# Nanobody design against a Bacteriovoracales lysine-specific metallo-endopeptidase domain-containing protein

Target sequence: MKYLVLLMLTLNANAAIFVSNTCSEDQKEMLIKDTQKSRADMKSIIKDLRQYKKQNPYMNNNIEKKINKAIVVMKCSLARTYWTKHKCVEPYGGAIAYTYAVIGKTVYITPSYWDYDIEGRQGIVLHELTHKCGTGDADYFWTHKPKDTNGTPWSDIADTYRYWQQNGTCIPELDC

Starting nanobody (numbered sequentially, as is the target): EVQLVESGGGLVQAGGSLRLSCVASGITSNLDFVAWYRQPPGNERDWVATIFEDDTFYADSVKGRFTVSRDNAKNTLYLQMNSLEPEDTATYYCWDDERQIWGQGTLVTVSS

Backbone model:
């Protein structure tokens, strides 16, 4: 009885995940699961970053500053997932998913999104979310590991967070 | 049983201020990841503001006008709403991410 009541209460958790009726019922279910996974991954990245600080209490001040920034970026991005609306659309220029800069709350999901596994496709969405949280596109880490690029710290580069979501958290100066 | 109860809604003139409260009962740990949402009449529920531990985040439409805060001794989340506009008319809900629960909502009406 109490267990069933708790299960029914948790079934309303999806109210914070918004998916347009342009998506099929199967696509809606997958996007809800994708978003729940992405939230868990961001929480895990925050935990990993805090563990790095705890295990390295005398780390270089510049490295610690970048870790602190990355924690804020992940907290901000996680908060933004409660604002994100998903809309299934027609193909757009080879894009897997896209947003219109910082002016909207909608992530547009193209048919190509479904060609990726959950980690591949949600990494791209996370990359885009971090732009609202103080990152830019100084580099992309498809063929090399995260690093400072052209005077931009890795913590300010959106693709650092996509890389971490897909490959695990690593600190460029320490263990990437 | 854990419950969230919003209060403080009402009718206010444009340019006015209002303070909402969300009291959590039945909890044994702090409100560490909590948010305000609003649902305008005939529209979808939309995010307003989040407290994540000691950090706060705001939707662009309310930034600079709204302030979210928390009193852990009272297990209460607050939303201070200043410079209210008719577009802020909505039912306001609080959300607790750790416990995955919604409050029942409080109606705010901003008249011109």
């Amino acid at each position: 009885m109490k267990y069933l009541v708790l299960l029914m209460l948790t079934l309303n958790a999806n109210a914070a995940i918004f998916v347009s009726n342009t998506c099929s019922e199967d696509q809606k279910e997958m996007l809800i699961k994708d978003t729940q996974k992405s939230r868990a991954d961001m929480k895990s990245i925050i935990k990993d970053l805090r563990q790095y600080k705890k295990q390295n209490p005398y780390m270089n001040n510049n490295i610690e500053k970048k870790i602190n920034k990355a924690i804020v970026v992940m907290k901000c991005s996680l908060a933004r997932t409660y604002w994100t609306k998903h809309k299934c659309v027609e193909p757009y220029g080879g894009a897997i998913a896209y947003t219109y800069a910082v002016i909207g709350k909608t992530v547009y999901i193209t048919p190509s999104y479904w060609d990726y596994d959950i980690e591949g496709r949600q990494g791209i969405v996370l990359h885009e979310l971090t732009h609202k949280c103080g990152t830019g596109d100084a580099d992309y880490f498809w063929t090399h590991k995260p690093k400072d690029t052209n005077g931009t710290p890795w913590s300010d580069i959106a693709d650092t967070y996509r890389y971490w979501q897909q490959n695990g958290t690593c600190i460029p100066e320490l263990d990437c | 049983e854990v419950q969230l109860v919003e209060s403080g809604g009402g009718l206010v003139q444009a340019g006015g201020s209002l303070r909402l409260s969300c009291v959590a009962s039945g909890i044994t740990s702090n409100l560490d990841f909590v948010a305000w949402y609003r649902q305008p009449p005939g529209n979808e529920r939309d995010w307003v503001a989040t407290i994540f531990e000691d950090d706060t985040f705001y939707a662009d439409s309310v930034k600079g006008r709204f302030t979210v805060s928390r009193d852990n001794a009272k297990n209460t989340l607050y939303l201070q709403m200043n410079s209210l506009e008719p577009e802020d008319t909505a039912t306001y809900y609080c959300w607790d991410d750790e416990r995955q629960i919604w409050g029942q909502g409080t109606l705010v009406t901003v008249s011109s």

All structures here are computed, and the effect of each substitution is inferred from prediction rather than measured.

## Acidic residues of CDR3 and CDR2

Round 1 makes the substitution D97G in the binder's CDR3. D97 forms a salt bridge with target K43, and it both hydrogen bonds to and packs against target Y82. Predicted affinity declines from that of the starting design, which is kept. The variant cannot be placed on the target with confidence, so its contacts are unknown. Glycine has no side chain to offer either partner, and it may also loosen the loop.

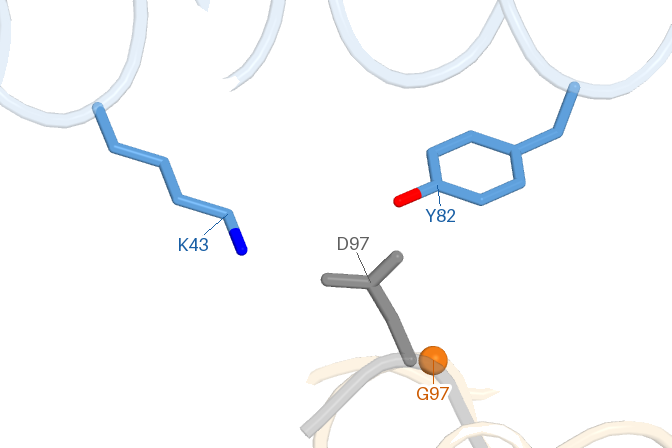
D97G beside target K43 and Y82, with the old side chain in gray, the new residue in orange and the target's residues in blue. Dashes in these pictures mark polar contacts in a single prediction; a bond that most other predictions lack is treated as absent in the text.

Round 2 tries E53G in CDR2, where the glutamate forms salt bridges with target R50 and K75. With this substitution, the binder is predicted to bind about as before, and the starting design stays. G53 only grazes K75, while the backbone of binder F52 gains a hydrogen bond to that lysine. Either the new bond compensates, or the two salt bridges contribute little, as is common for charge pairs exposed to water.

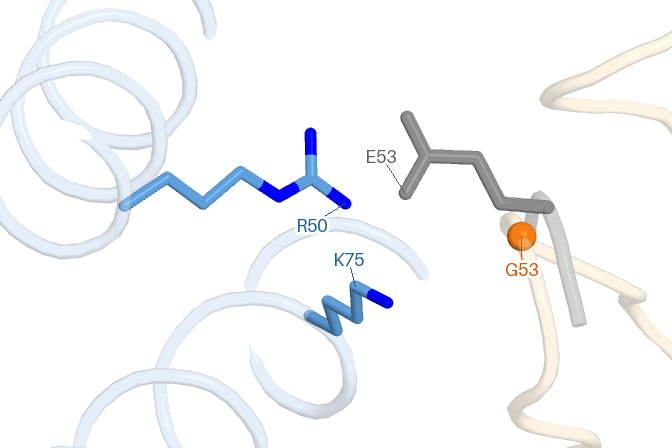
E53G, shown with target R50 and K75.

## CDR1 and CDR2 along the target's helices

Round 3 combines F33S in CDR1 with F52I in CDR2. F33 lies against target K43, L78 and Y82, and F52 against target I46, K75 and L78. The pair likely makes a better binder than the starting design, and both substitutions are carried forward.

The binder shifts on the target. S33 hardly reaches the phenylalanine's former partners, while I52 packs against K75, L78, A79 and Y82. Binder Y37 picks up target F18, binder E53 now packs on K75, binder T50 moves from A79 to Y82, and binder W95 loses its packing on Y82. Smaller side chains may let the binder settle differently against the helix, but this round cannot say which substitution is responsible.

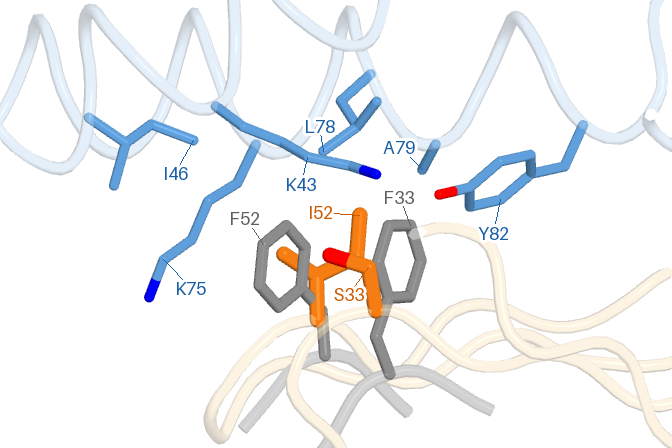
F52I and F33S among target K43, I46, K75, L78, A79 and Y82.

Round 4 tries T50L in CDR2, where the threonine rests on target Y82. Modelled in complex with the target, the variant appears to be a stronger binder and becomes the best design so far. L50 touches both A79 and Y82, although binder I52 gives up Y82 and binder F57 gives up target C76. An alanine methyl group and a tyrosine ring make a largely nonpolar patch, which leucine probably covers better than the shorter, more polar threonine.

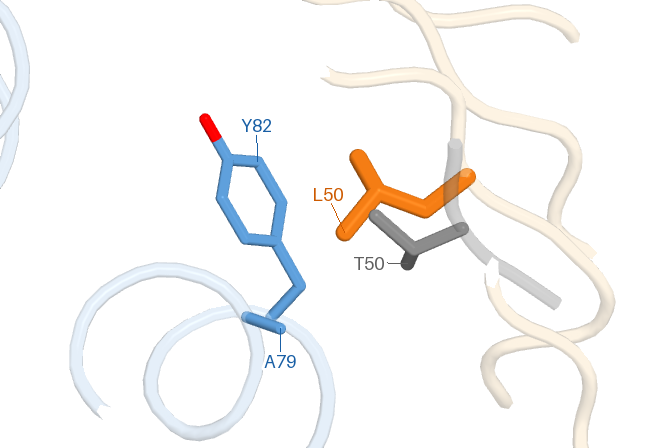
T50L next to target A79 and Y82.

Round 5 tests E53Q. The binder's glutamate still pairs with target R50 and K75, and it also packs against K75. With this substitution applied, predicted binding stays flat, so E53 is retained. Q53 makes a hydrogen bond to R50, and binder I52 regains its contact with Y82. Glutamine has nearly the shape of glutamate without its charge, so this result, like round 2, suggests that the charge here is dispensable.

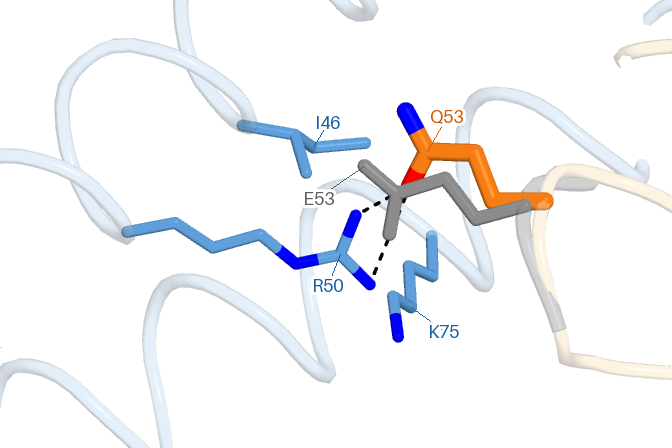
E53Q with target I46, R50 and K75.

## The binder face around target Y82 and its edges

Round 6 pairs L50T with Q100E in CDR3. L50 covers target A79 and Y82, while Q100 lies against target Q36 and hydrogen bonds to it. With both substitutions, affinity for the target will probably fall steeply, and neither is kept.

T50 touches only Y82, and E100 keeps the hydrogen bond to Q36. Binder I52 and F57 add packing on K75, and F57 also on C76. Undoing the leucine from round 4 plausibly explains part of the loss. Its size hints that the new charge at position 100 may cost something too, but Q100E is not tested alone.

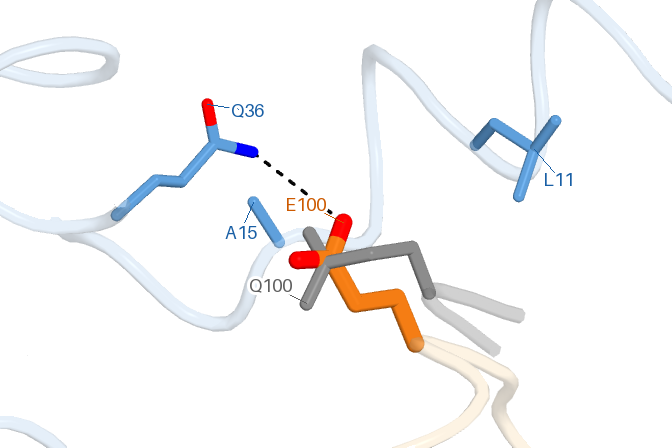
Q100E near target L11, A15 and Q36.

Round 7 combines L50M with E98D in CDR3. The leucine spans target A79 and Y82, whereas E98 only brushes target K43. Predicted affinity declines from the best design so far, which stands. M50 contacts Y82 but not A79, D98 forms a salt bridge with K43, and binder Q100 loses its hydrogen bond to Q36. The flexible methionine may fit the patch less snugly than leucine, though the two substitutions cannot be separated. An added salt bridge evidently does not guarantee a predicted gain.

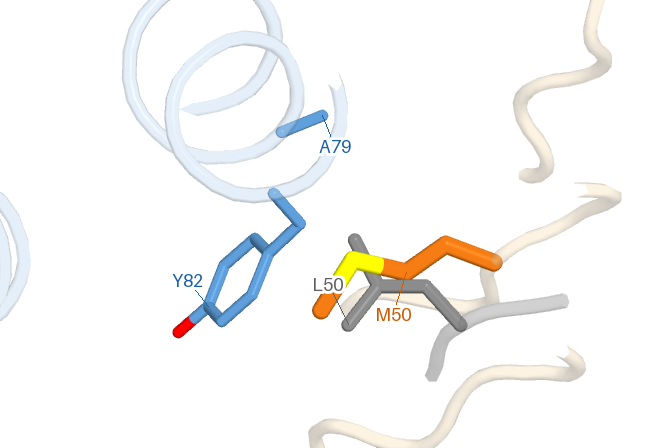
L50M beside target A79 and Y82.

Round 8 tries D97P. In the best design so far, the binder's aspartate forms salt bridges with both target R39 and K43, and still hydrogen bonds to and packs on Y82. With proline in its place, the binder is expected to bind far more loosely, and D97 stays. The model finds no reliable arrangement of the complex. Proline offers neither a charge nor a side-chain hydrogen bond, and its ring may also distort CDR3.

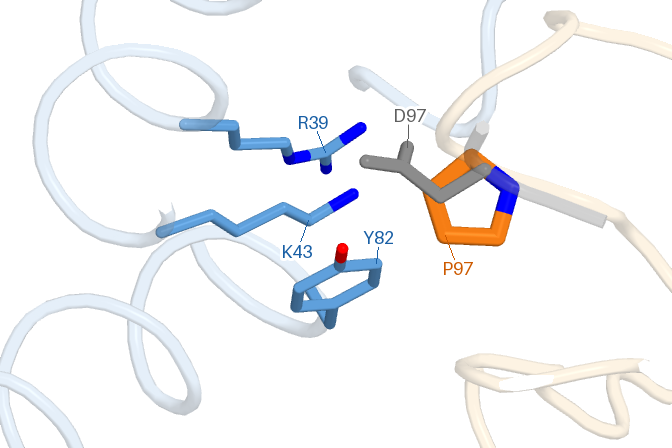
D97P laid onto the earlier design's pose, with target R39, K43 and Y82.

Round 9 makes two substitutions in CDR2, E53D and F57L. E53 pairs with target R50 and K75 and packs on the latter, while F57 rests on target A79. The variant is likely a poorer binder than the best design so far and is set aside. The shorter D53 keeps only the salt bridge to R50, and L57 still touches A79. These contacts do not readily explain the decline, since position 53 has already tolerated losing both salt bridges. Either substitution could be responsible.

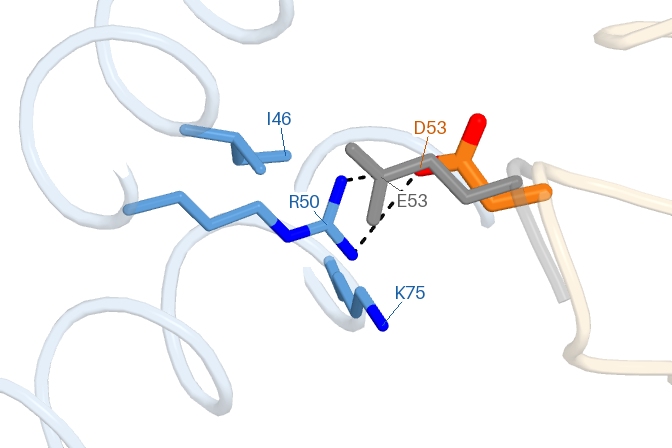
E53D with target I46, R50 and K75.

Round 10 combines L50V and D97W. L50 lies on target A79 and Y82, and D97 links target R39, K43 and Y82. In the model, this variant seems a much weaker binder, and it is dropped. Its placement is too uncertain for contacts to be read. Valine has less reach than leucine, and tryptophan puts a bulky neutral ring where a small anion met two positive groups. Either or both could account for the loss.

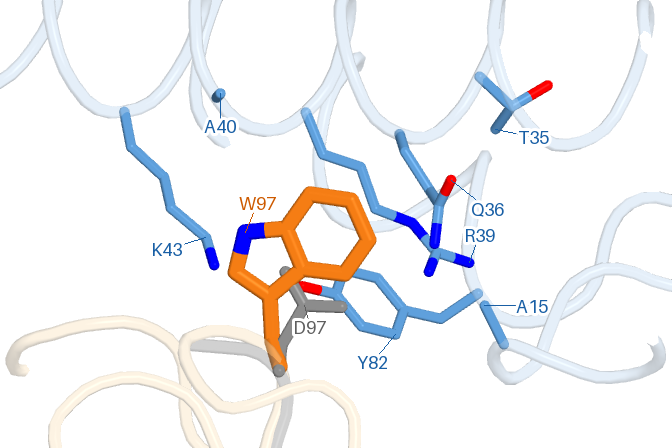
D97W laid onto the earlier design's pose, among target A15, T35, Q36, R39, A40, K43 and Y82.

Round 11 tries L50F with D97N, again replacing the leucine on target A79 and Y82 and the aspartate that meets R39, K43 and Y82. With these applied, predicted binding goes down sharply, and the best design so far is unchanged. Here too the model gives no dependable complex. Asparagine is close to aspartate in shape but cannot form salt bridges, and phenylalanine may crowd the space that leucine fills. The share of each is unknown.

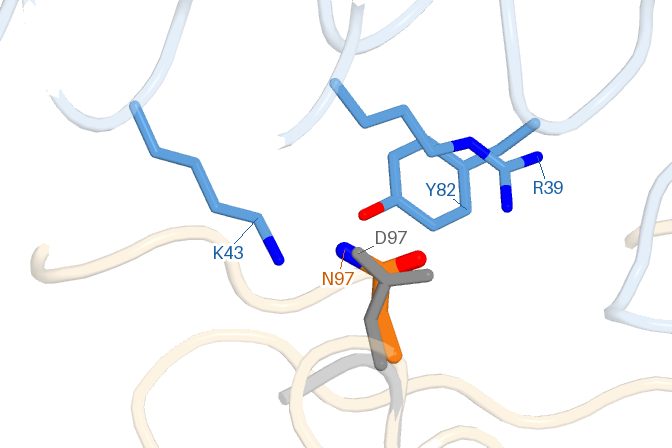
D97N laid onto the earlier design's pose, with target R39, K43 and Y82.

## The CDR1 and CDR2 contacts near target K75 and L78

Round 12 tests S33F, which restores the starting residue in CDR1. The serine makes only glancing contact with target K43 and Y82. With this substitution, affinity for the target will probably increase, and the variant becomes the best design so far. F33 packs against K43 and L78, where its ring likely covers the leucine and the nonpolar stem of the lysine. This suggests that the gain in round 3 came from F52I rather than F33S, although position 50 has changed in between.

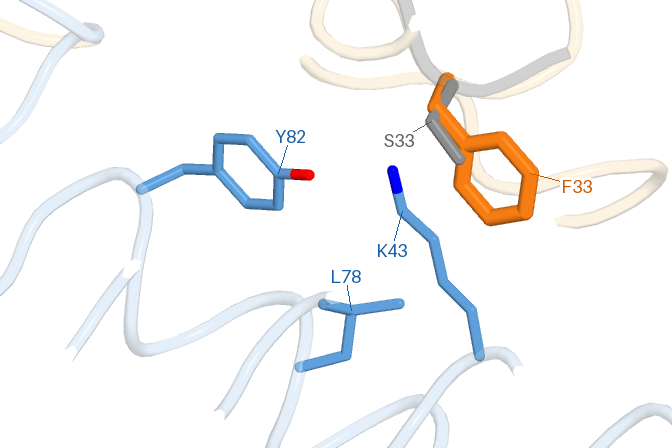
S33F against target K43, L78 and Y82.

Round 13 pairs E53I with F57E. Binder E53 forms salt bridges with target R50 and K75, and binder F57 sits on target A79. Predicted affinity shows no real departure from the best design so far, and the pair is not carried forward. I53 packs against R50 and K75, presumably along their hydrocarbon stems, while E57 makes only faint contact with target A79 and W83. Both positions appear tolerant, unless a gain at one hides a loss at the other.

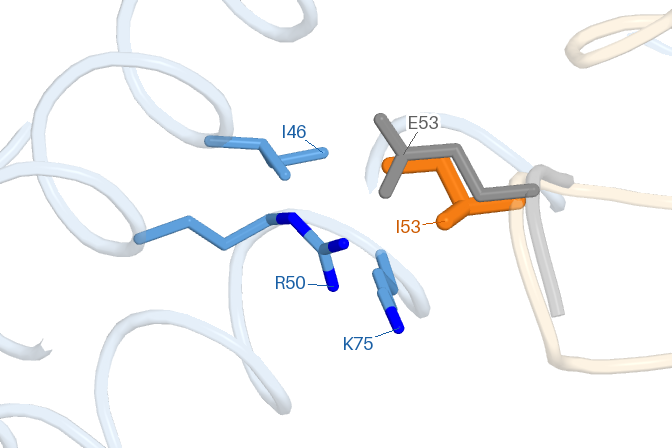
E53I beside target I46, R50 and K75.

## The pockets around binder positions 95, 52 and 97

Round 14 tries W95N in CDR3. The tryptophan packs against A15 and A16 in a target loop and against Y82 in a target helix. With asparagine there, the binder is predicted to bind far more loosely, so W95 stays.

N95 makes no lasting contact with the target, and the effects spread. Binder Y37 loses both its packing on target F18 and its hydrogen bond to the backbone of Y82, and binder Q100 loses its bond to Q36. New contacts appear between binder W47 and Y82, and in a salt bridge from binder D60 to target K105. A large ring at position 95 probably fills space that helps hold neighboring contacts in place.

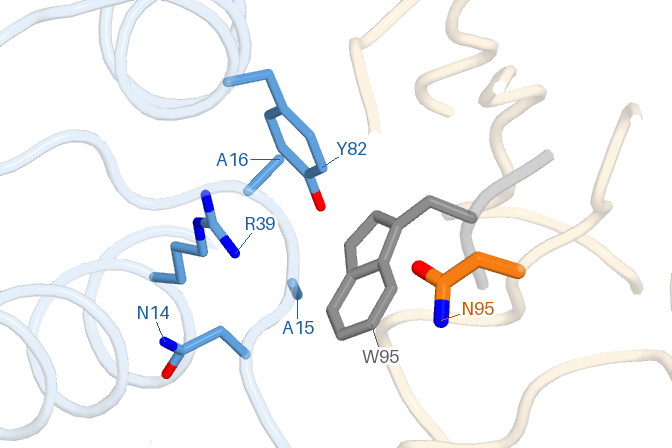
W95N with target N14, A15, A16, R39 and Y82.

Round 15 tests W95F, replacing the same tryptophan on target A15, A16 and Y82. The variant is likely on par with the best design so far, and tryptophan is retained. F95 keeps the two alanines but no longer packs on Y82. Taken with round 14, this suggests that nonpolar bulk against the target loop matters more than the indole itself.

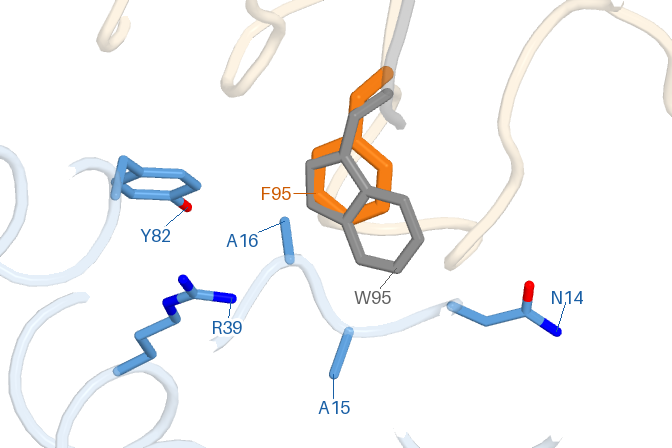
W95F with target N14, A15, A16, R39 and Y82.

Round 16 tries I52W in CDR2, where isoleucine lies against target K75, L78 and A79. Modelled with the target, the variant looks like a weaker binder and is not kept. W52 touches I46, K75 and L78, the same set as the original phenylalanine, and misses A79. Binder F33 trades K43 for Y82, binder W95 loses Y82, and binder D97 loses its salt bridge to R39. A large ring here may prop the binder in a less favorable position, consistent with round 3.

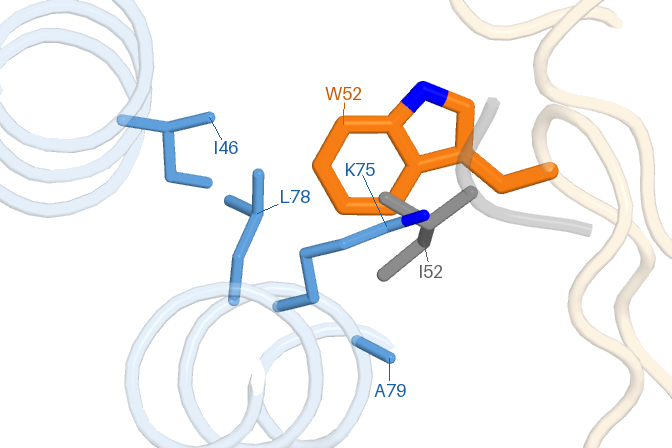
I52W among target I46, K75, L78 and A79.

Round 17 tests D97S. The binder's aspartate forms salt bridges with target R39 and K43, and hydrogen bonds to and packs on Y82. If serine takes its place, predicted binding goes down steeply, so D97 remains. S97 hydrogen bonds to K43 and Y82 and still packs on the tyrosine, but both salt bridges are gone. Hydrogen bonding alone seems insufficient. Every replacement tried here removes the negative charge, and every variant carrying one is predicted to be weaker.

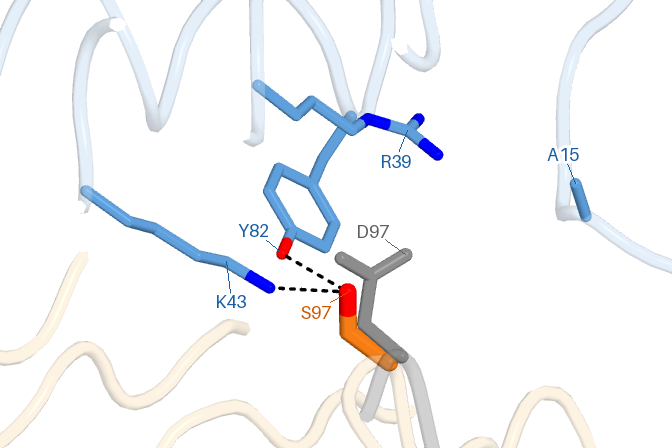
D97S with target A15, R39, K43 and Y82.

## The whole interface

The best design overall comes from round 12 and differs from the start only by T50L and F52I. It is predicted to bind far better than the starting nanobody, and its interface is modelled with confidence.

Final sequence: EVQLVESGGGLVQAGGSLRLSCVASGITSNLDFVAWYRQPPGNERDWVALIIEDDTFYADSVKGRFTVSRDNAKNTLYLQMNSLEPEDTATYYCWDDERQIWGQGTLVTVSS

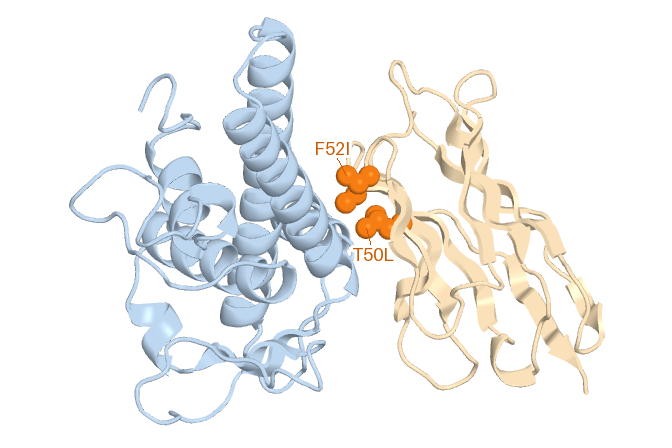
The final complex, with the target in pale blue, the binder in pale orange and the side chains that differ from the start as orange spheres.

The predictions favor a binder that surrounds target Y82 and covers the neighboring helical surface. They favor aspartate at binder position 97, facing target R39, K43 and Y82, and a large aromatic residue at 95, either tryptophan or phenylalanine, against target A15 and A16. On the helices they favor leucine at 50 over A79 and Y82, isoleucine at 52 over K75, L78 and A79, and phenylalanine at 33 over K43 and L78.

The binder's framework also takes part, with Y37 on target A16, F18 and the backbone of Y82, W47 on W83, W102 on A16, and E44 paired with K85. These residues are never varied, so their importance is untested. Binder position 53 appears permissive despite its salt bridges, while the evidence for 57, 98 and 100 comes only from paired substitutions.

The predictions argue against removing the charge at 97, putting a small polar residue at 95 or 33, or placing a bulky ring at 52. No variant that replaces leucine at 50 is predicted to match it, though each of those also carries a second substitution.